The target is a MarR family winged helix-turn-helix transcriptional regulator from Nonomuraea.

Target sequence: MVEGLGHDEQRAWQGLLAVMLVGIPQVERTFRAYGLVHIEYGLLNTLTAGPLRLSDLATLGNVSISRLSHRVSKLVERGYVRLRPDENDGRASVAEITPEGRAVITAIAPDHARALREVLFDHLSPEQVAALADAMQSVGAKLGACMADDRGREGHDPIGCG

Starting binder, an 80-residue minibinder: SLKELRKILLEAMRAYIKKNGFDKMSIAEASEPAYRALQMVFAYMDANGFIVSPEEKEAAYEIINRIEDELEEELKEAQQ

Predicted structure:
Amino acid sequence: MVEGLGHDEQRAWQGLLAVMLVGIPQVERTFRAYGLVHIEYGLLNTLTAGPLRLSDLATLGNVSISRLSHRVSKLVERGYVRLRPDENDGRASVAEITPEGRAVITAIAPDHARALREVLFDHLSPEQVAALADAMQSVGAKLGACMADDRGREGHDPIGCG
Amino acid sequence: SLKELRKILLEAMRAYIKKNGFDKMSIAEASEPAYRALQMVFAYMDANGFIVSPEEKEAAYEIINRIEDELEEELKEAQQ
Repeated sequence: MVEGLGHDEQRAWQGLLAVMLVGIPQVERTFRAYGLVHIEYGLLNTLTAGPLRLSDLATLGNVSISRLSHRVSKLVERGYVRLRPDENDGRASVAEITPEGRAVITAIAPDHARALREVLFDHLSPEQVAALADAMQSVGAKLGACMADDRGREGHDPIGCG
Repeated sequence: SLKELRKILLEAMRAYIKKNGFDKMSIAEASEPAYRALQMVFAYMDANGFIVSPEEKEAAYEIINRIEDELEEELKEAQQ
């Protein structure tokens, strides 16, 4: 962006784009080794915090209900998720992670952390990581805290918050 | 039209699979840009005053789901 942003804002934005466009695909390859696409990893990770209605999962991840339902059905086929009717509305479905789904998330965790370090954190000093954490917390709080909706559960990556 | 949309999406997803391999993983990965493309089309239509109902949008997304399932059936048959 040549206009509208100052010099440091342009550099920061370009760095964020590089992480998103170049770095994240590398991280996504760790999911592929376990037979998962990124949205499936996000769904399983979110469900480690407890069962959720499909509509709530779709809203939380900012994805269409058709896409979400289809991905969930593939996870059910794999034995990672099970569906049950909602107690208060039998037409609504509640998704719940299975022990097999928890096991795959646990298995991915070291590889996911290593990939994030290789792409991002290994290139930063500890002071830069702390500053980045502070900056991203400020932005996340402003954006309605999609990341913070994971409260009550620790260590979970959220479904993408569009 | 939805028929033309299906044709374009199917061609794109097959091109991805041809490049990346015919397996369940590549089929699932091919669907991701297809969903993104639909989101962009609906945003463009909204910006030009063509109101698309939520039900119509979901029906269009369902086309991608069906293509993925059809490609998975093709894979199963090829492996038999």

All structures and outcomes here are computed predictions, and none has been tested by experiment.

The first mutant is Y61->L, made on the starting binder as template. Y61, in binder helix 3, rests against target S64. Predicted outcome: binder likely looser than the template, which is kept. The model finds no reliable docking, so leucine may be a poor substitute for the broad aromatic ring beside this target loop.

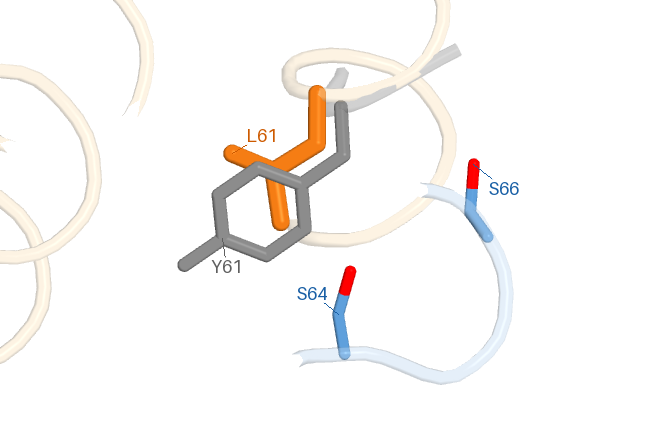
Y61->L near target S64 and S66, with the old side chain gray, the new one orange and target residues blue. Each close-up shows one of several predicted models, with close polar atoms joined by dashes; a bond that most other predictions lack is treated as absent in the text.

Next is E11->K + M25->V + A78->L. M25, in helix 2, lies against target R32, G35, L36 and V37, while E11 and A78 make no lasting contact. Introducing these swaps increases predicted affinity, and this mutant becomes the template. V25 reaches only target R32 and G35, and K11 and L78 stay off the target. Binder D23 and S26 now bond to target R32, and binder A28 meets target V37. The shorter valine may let its neighbors approach, though its effect is not isolated.

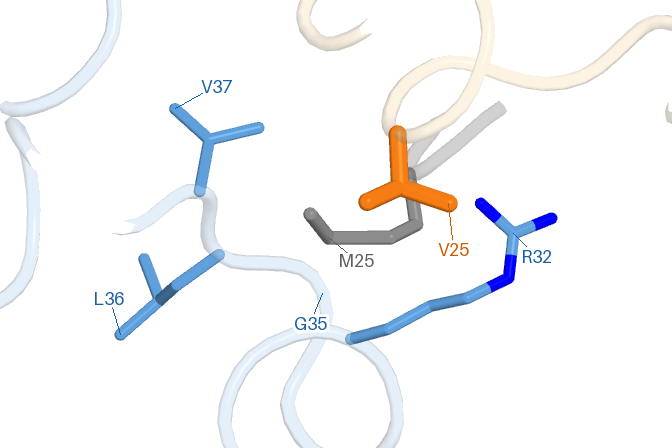
M25->V with target R32, G35, L36 and V37.

V25->H + Q39->L + M40->L alters helix 2, where V25 touches target R32 and G35, Q39 hydrogen-bonds to the backbone of target N62, and M40 has no regular partner. With these swaps, the target is expected to find the binder a looser partner. H25 adds target L36, but L39 cannot make the hydrogen bond and L40 stays out of contact. The D23 and A28 contacts vanish, as does a salt bridge from binder E32 to target R71. Bulk at 25 may push its neighbors away again.

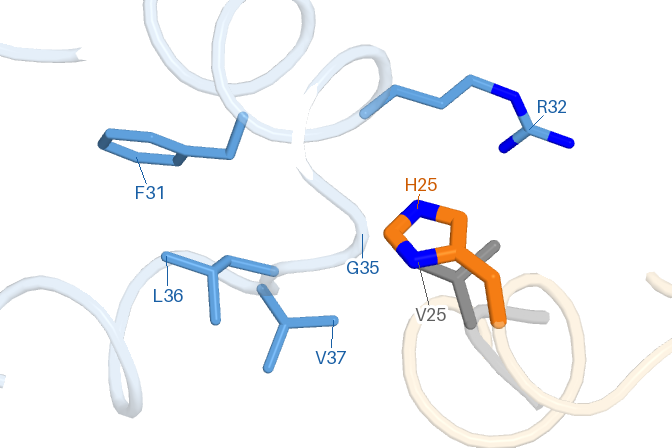
V25->H with target F31, R32, G35, L36 and V37.

In S26->D + E32->I + A43->N, the old S26 hydrogen-bonds to target R32, E32 pairs with target R67 and R71, and A43 grazes target D157. The combination seems to diminish modelled affinity sharply. No dependable complex emerges. Disturbing polar contacts at both arginine patches could be responsible.

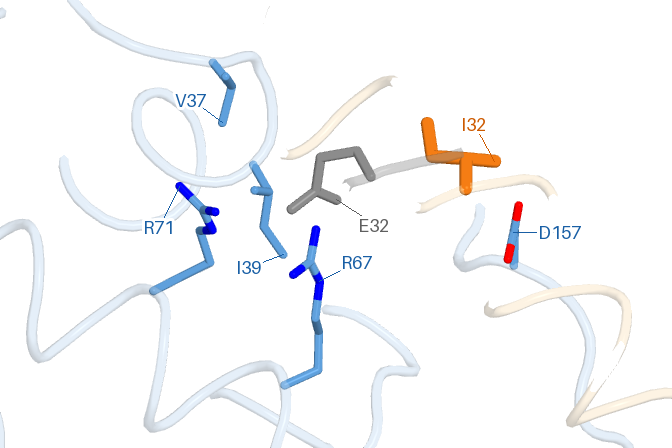
E32->I with target V37, I39, R67, R71 and D157.

E29->R + Q39->K + E58->F replaces the E29 contacts with target R32 and V37, the Q39 bond to target N62, and the hydrogen bond from E58 in helix 3 to target S66. Predicted outcome: binder likely far looser than the template. Its placement is uncertain. Arginine at 29 would face another positive charge, and phenylalanine cannot replace the E58 hydrogen bond.

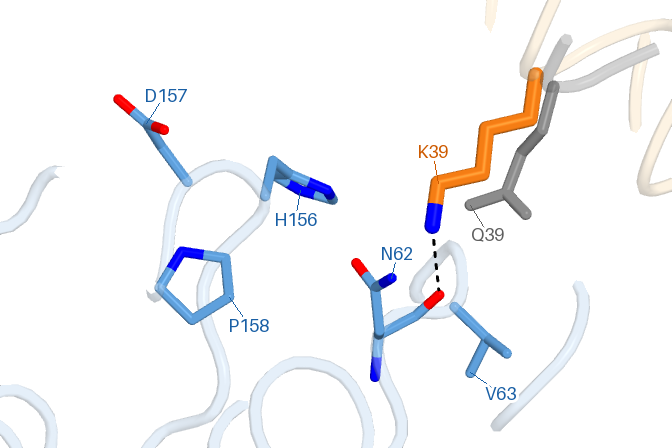
Q39->K with target N62, V63, H156, D157 and P158.

S26->D + Q39->S + E58->A changes residues that hydrogen-bond to target R32, N62 and S66, respectively. Introducing it greatly decreases predicted affinity. The model cannot settle on a binding mode. Serine may be too short at 39, and alanine has no polar group to offer target S66.

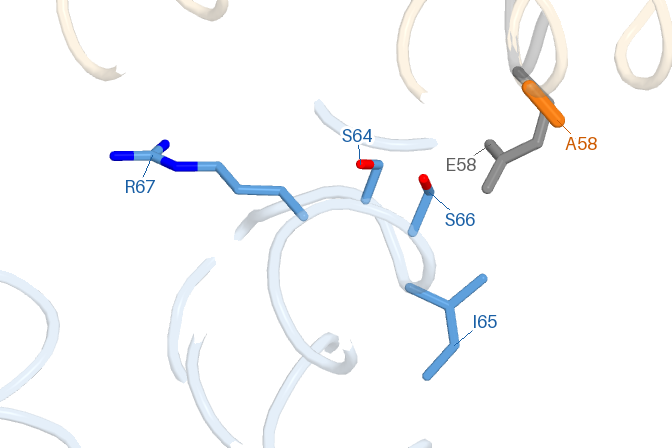
E58->A with target S64, I65, S66 and R67.

N20->W + Y35->H + Q39->R spans helices 1 and 2. N20 brushes target R32, Y35 lies on target V63 and R67 and bonds to the S64 backbone, and Q39 bonds to target N62. If these swaps go in, the target is predicted to find a looser partner. W20 has no stable contact, R39 preserves the backbone bond, and H35 retains only target R67. Binder S31 and E32 lose target R71, and binder R36 loses target N62. Histidine may lack tyrosine's reach into the loop.

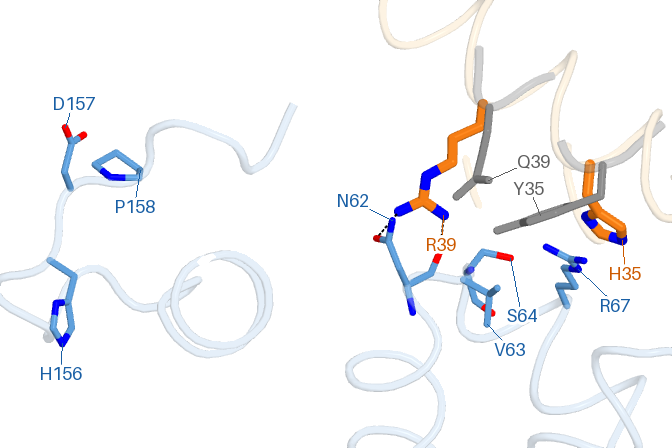
Q39->R and Y35->H with target N62, V63, S64, R67, H156, D157 and P158.

In R36->S + E58->F + I64->R, the old R36 bonds to the target N62 backbone, E58 bonds to target S66, and I64 skims target R67. The set seems to diminish computed affinity severely. No trustworthy pose results. Lost hydrogen bonds and a positive charge near target R67 are both plausible causes.

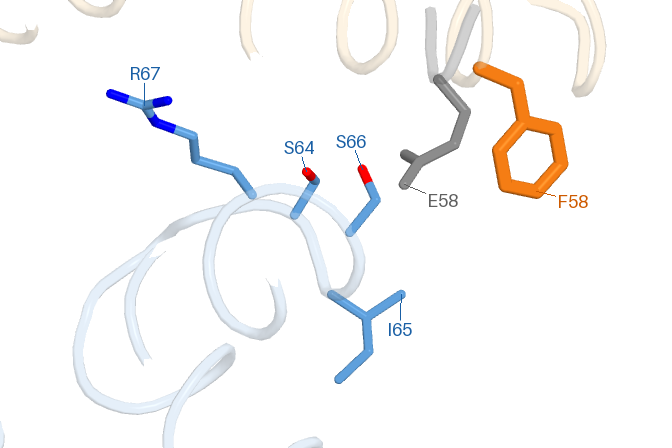
E58->F, laid onto the template's pose, with target S64, I65, S66 and R67.

Next comes D23->S + Y35->W + E68->L. D23, in a binder loop, pairs with target R32, and Y35 contacts target V63, S64 and R67. E68, in helix 3, bridges target R67 and R71 and leans on H70. Predicted outcome: binder likely much looser than the template. The docking is unresolved. Removing acids that face arginines probably hurts, and tryptophan may also crowd the loop.

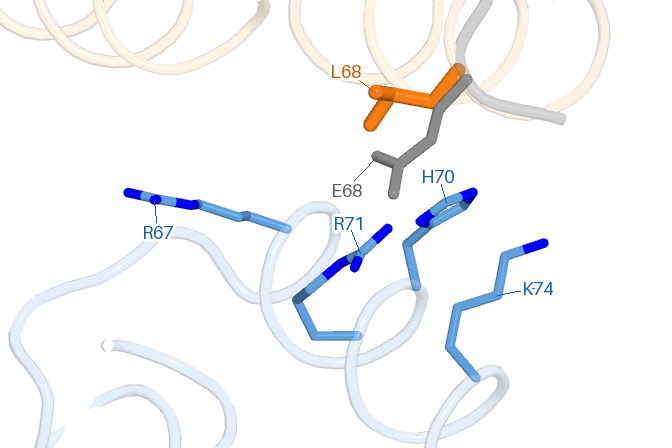
E68->L with target R67, H70, R71 and K74.

In E29->I + Q39->K + D69->S, E29 meets target R32 and V37, Q39 bonds to target N62, and D69 bonds to target H70 and pairs with K74. Introducing these swaps decreases predicted affinity by a wide margin. No convincing interface forms, perhaps because the binder loses negative charge opposite a basic surface.

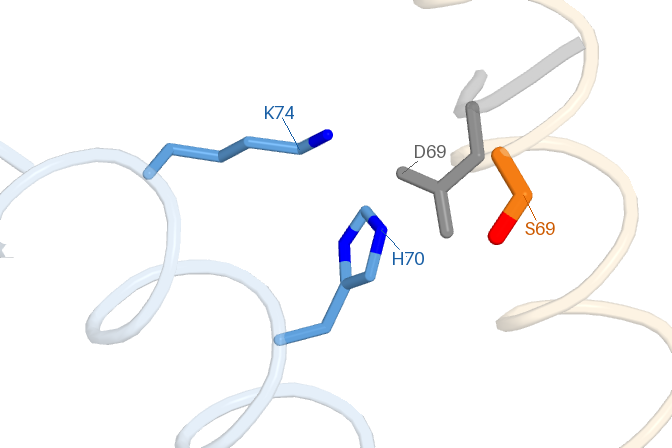
D69->S, laid onto the template's pose, with target H70 and K74.

E32->R is a single swap of the helix 2 acid that bridges target R67 and R71. With it, the target is expected to find an essentially unchanged partner, and the template stays. The new arginine pairs with target E28, and binder E58 gains contacts with target I65, while binder S31, R36 and Q39 lose hydrogen bonds. Finding an acidic partner may compensate for the charge reversal.

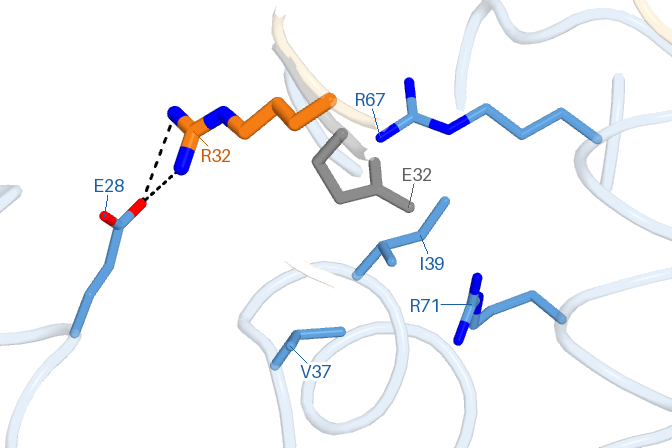
E32->R with target E28, V37, I39, R67 and R71.

In D23->E + V25->N + D46->E, D23 pairs with target R32, V25 rests on target R32 and G35, and D46 has no consistent contact. The trio seems to diminish predicted affinity. The pose is too uncertain to read. Charge is conserved, so the longer acid at 23 or the polar side chain at 25 may fit poorly.

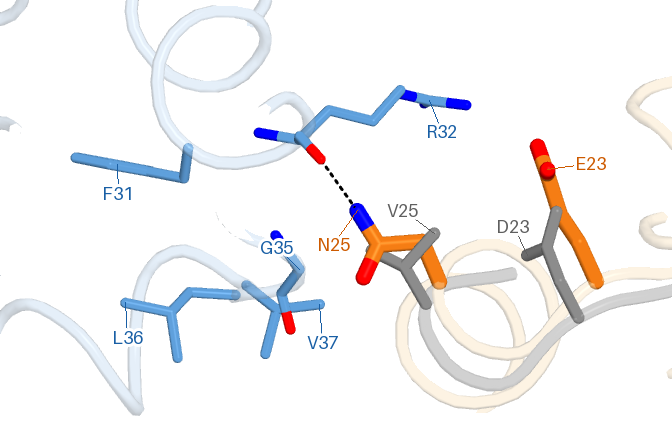
V25->N and D23->E with target F31, R32, G35, L36 and V37.

P33->E + P54->Q + E62->R replaces prolines in helices 2 and 3, neither in steady contact, and a glutamate that grazes target S66. Predicted outcome: binder likely far tighter than the template, which it replaces. E33 and Q54 remain off the target, and R62 still only grazes S66. Binder E32 gains target V37 and E58 gains target S64, while the D23, A28 and S31 contacts lapse. These shifts hardly explain so large a gain. Removing prolines may steady the helices, but no swap is tested alone.

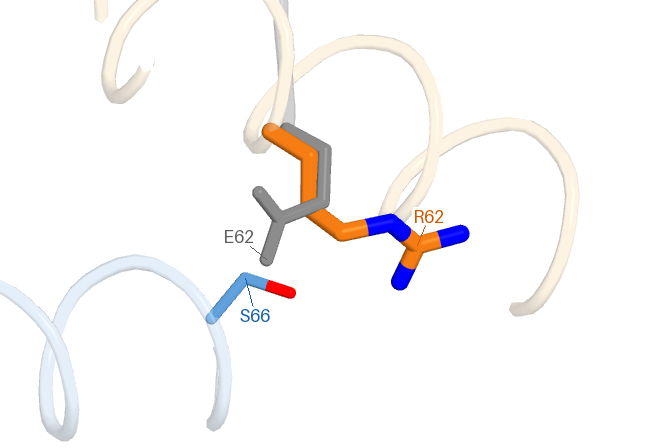
E62->R with target S66.

E32->P changes a residue that now lies on target V37 and I39 and bridges R67 and R71. Introducing it strongly decreases predicted affinity. P32 only brushes target R67, and binder E58 loses target S64, although D23 regains its salt bridge. Since arginine was tolerated here on the earlier template, the likely problems are proline's short reach and its distortion of helix 2.

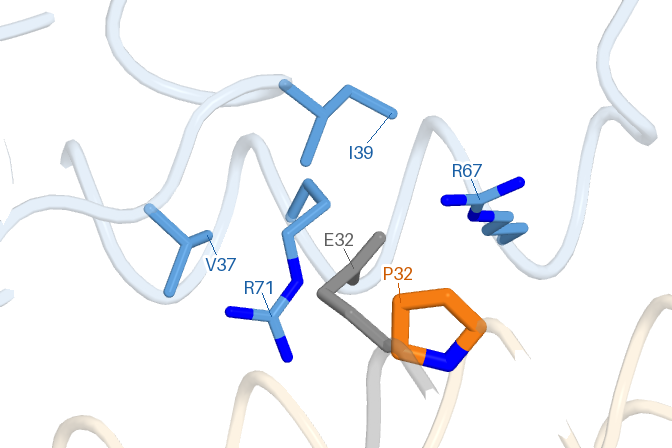
E32->P with target V37, I39, R67 and R71.

In E29->H + Y35->I + Q39->Y, E29 pairs with target R32 and touches V37, Y35 rests on target R67, and Q39 skims target N62 and R67. If these are built in, the target is predicted to find a much looser partner. H29 keeps the packing without the salt bridge, I35 still meets target R67, and Y39 hydrogen-bonds to it. Binder E32 loses target I39, and E58 loses target S64. The new bond apparently cannot offset these losses.

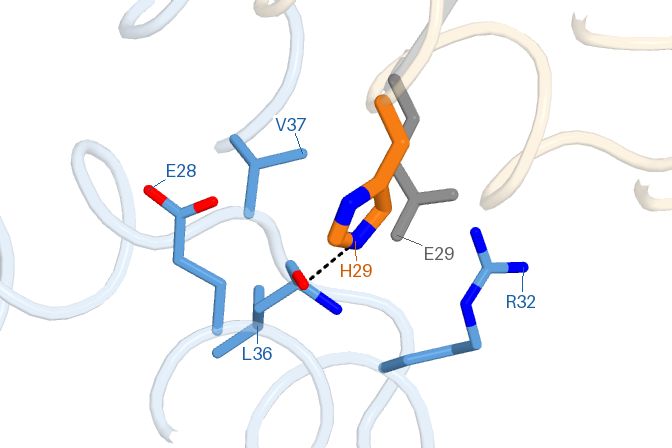
E29->H with target E28, R32, L36 and V37.

E72->L replaces a helix 3 acid that pairs with target K74 but sits near target E77. It seems to leave modelled affinity about intact, and the template is retained. L72 lies against the lysine, and binder N65 loses a hydrogen bond to target H70. New packing and relief from repulsion may balance the lost bonds.

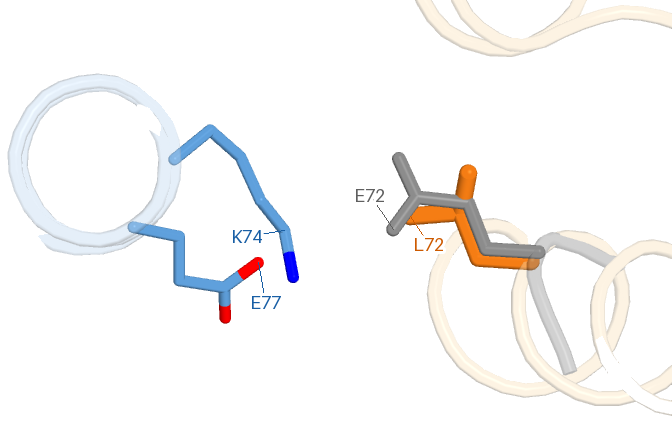
E72->L with target K74 and E77.

S31->G trims a helix 2 residue in slight contact with target R71. Predicted outcome: binder likely tighter than the template, and the swap is carried forward. G31 just grazes target R67. Binder D23 and A28 recover target R32 and V37, and Y61 gains target R67, while E32 loses target V37 and R71 and N65 loses a hydrogen bond to target H70. Removing the side chain may let the helices seat differently.

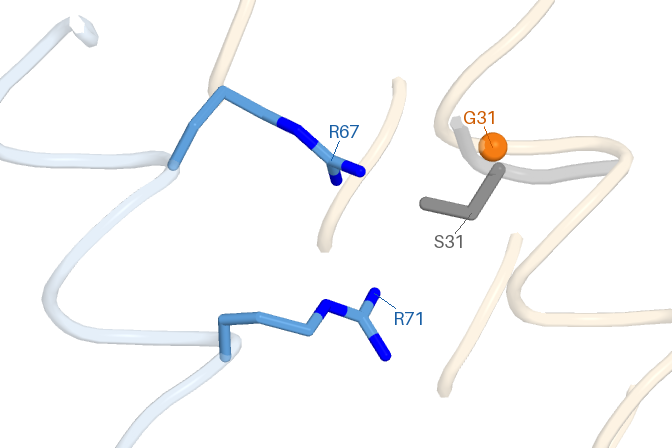
S31->G with target R67 and R71.

This mutant is the best overall, with a confidently modelled interface and far tighter predicted binding than the start. It carries E11->K + M25->V + S31->G + P33->E + P54->Q + E62->R + A78->L.

Final sequence: SLKELRKILLKAMRAYIKKNGFDKVSIAEAGEEAYRALQMVFAYMDANGFIVSQEEKEAAYRIINRIEDELEEELKELQQ

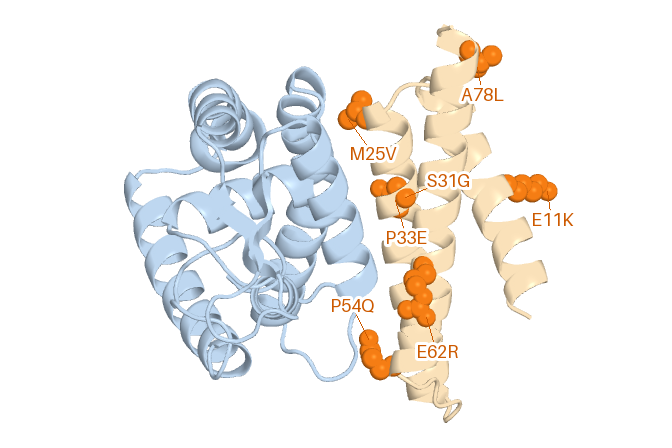
The whole final complex, with the target pale blue, the binder pale orange and side chains that differ from the start as orange spheres.

The predictions favor an acidic binder face against this basic target: D23 and E29 for target R32, E68 for target R67 and R71, and D69 for target H70 and K74. They favor hydrogen-bonding side chains at binder 26, 58 and 65, with E58 engaging target S64 to S66, and tyrosines at 35 and 61 against target S64 and R67. Compact V25 and A28 suit the target's G35 to V37 loop, and glycine suits binder 31. Binder 32 tolerates glutamate or arginine, and 72 glutamate or leucine. The predictions argue against proline at 32, leucine at 61 and, on evidence from combined swaps only, prolines at 33 and 54, bulky or polar residues at 25, and loss of the acids at 23, 29, 58, 68 and 69.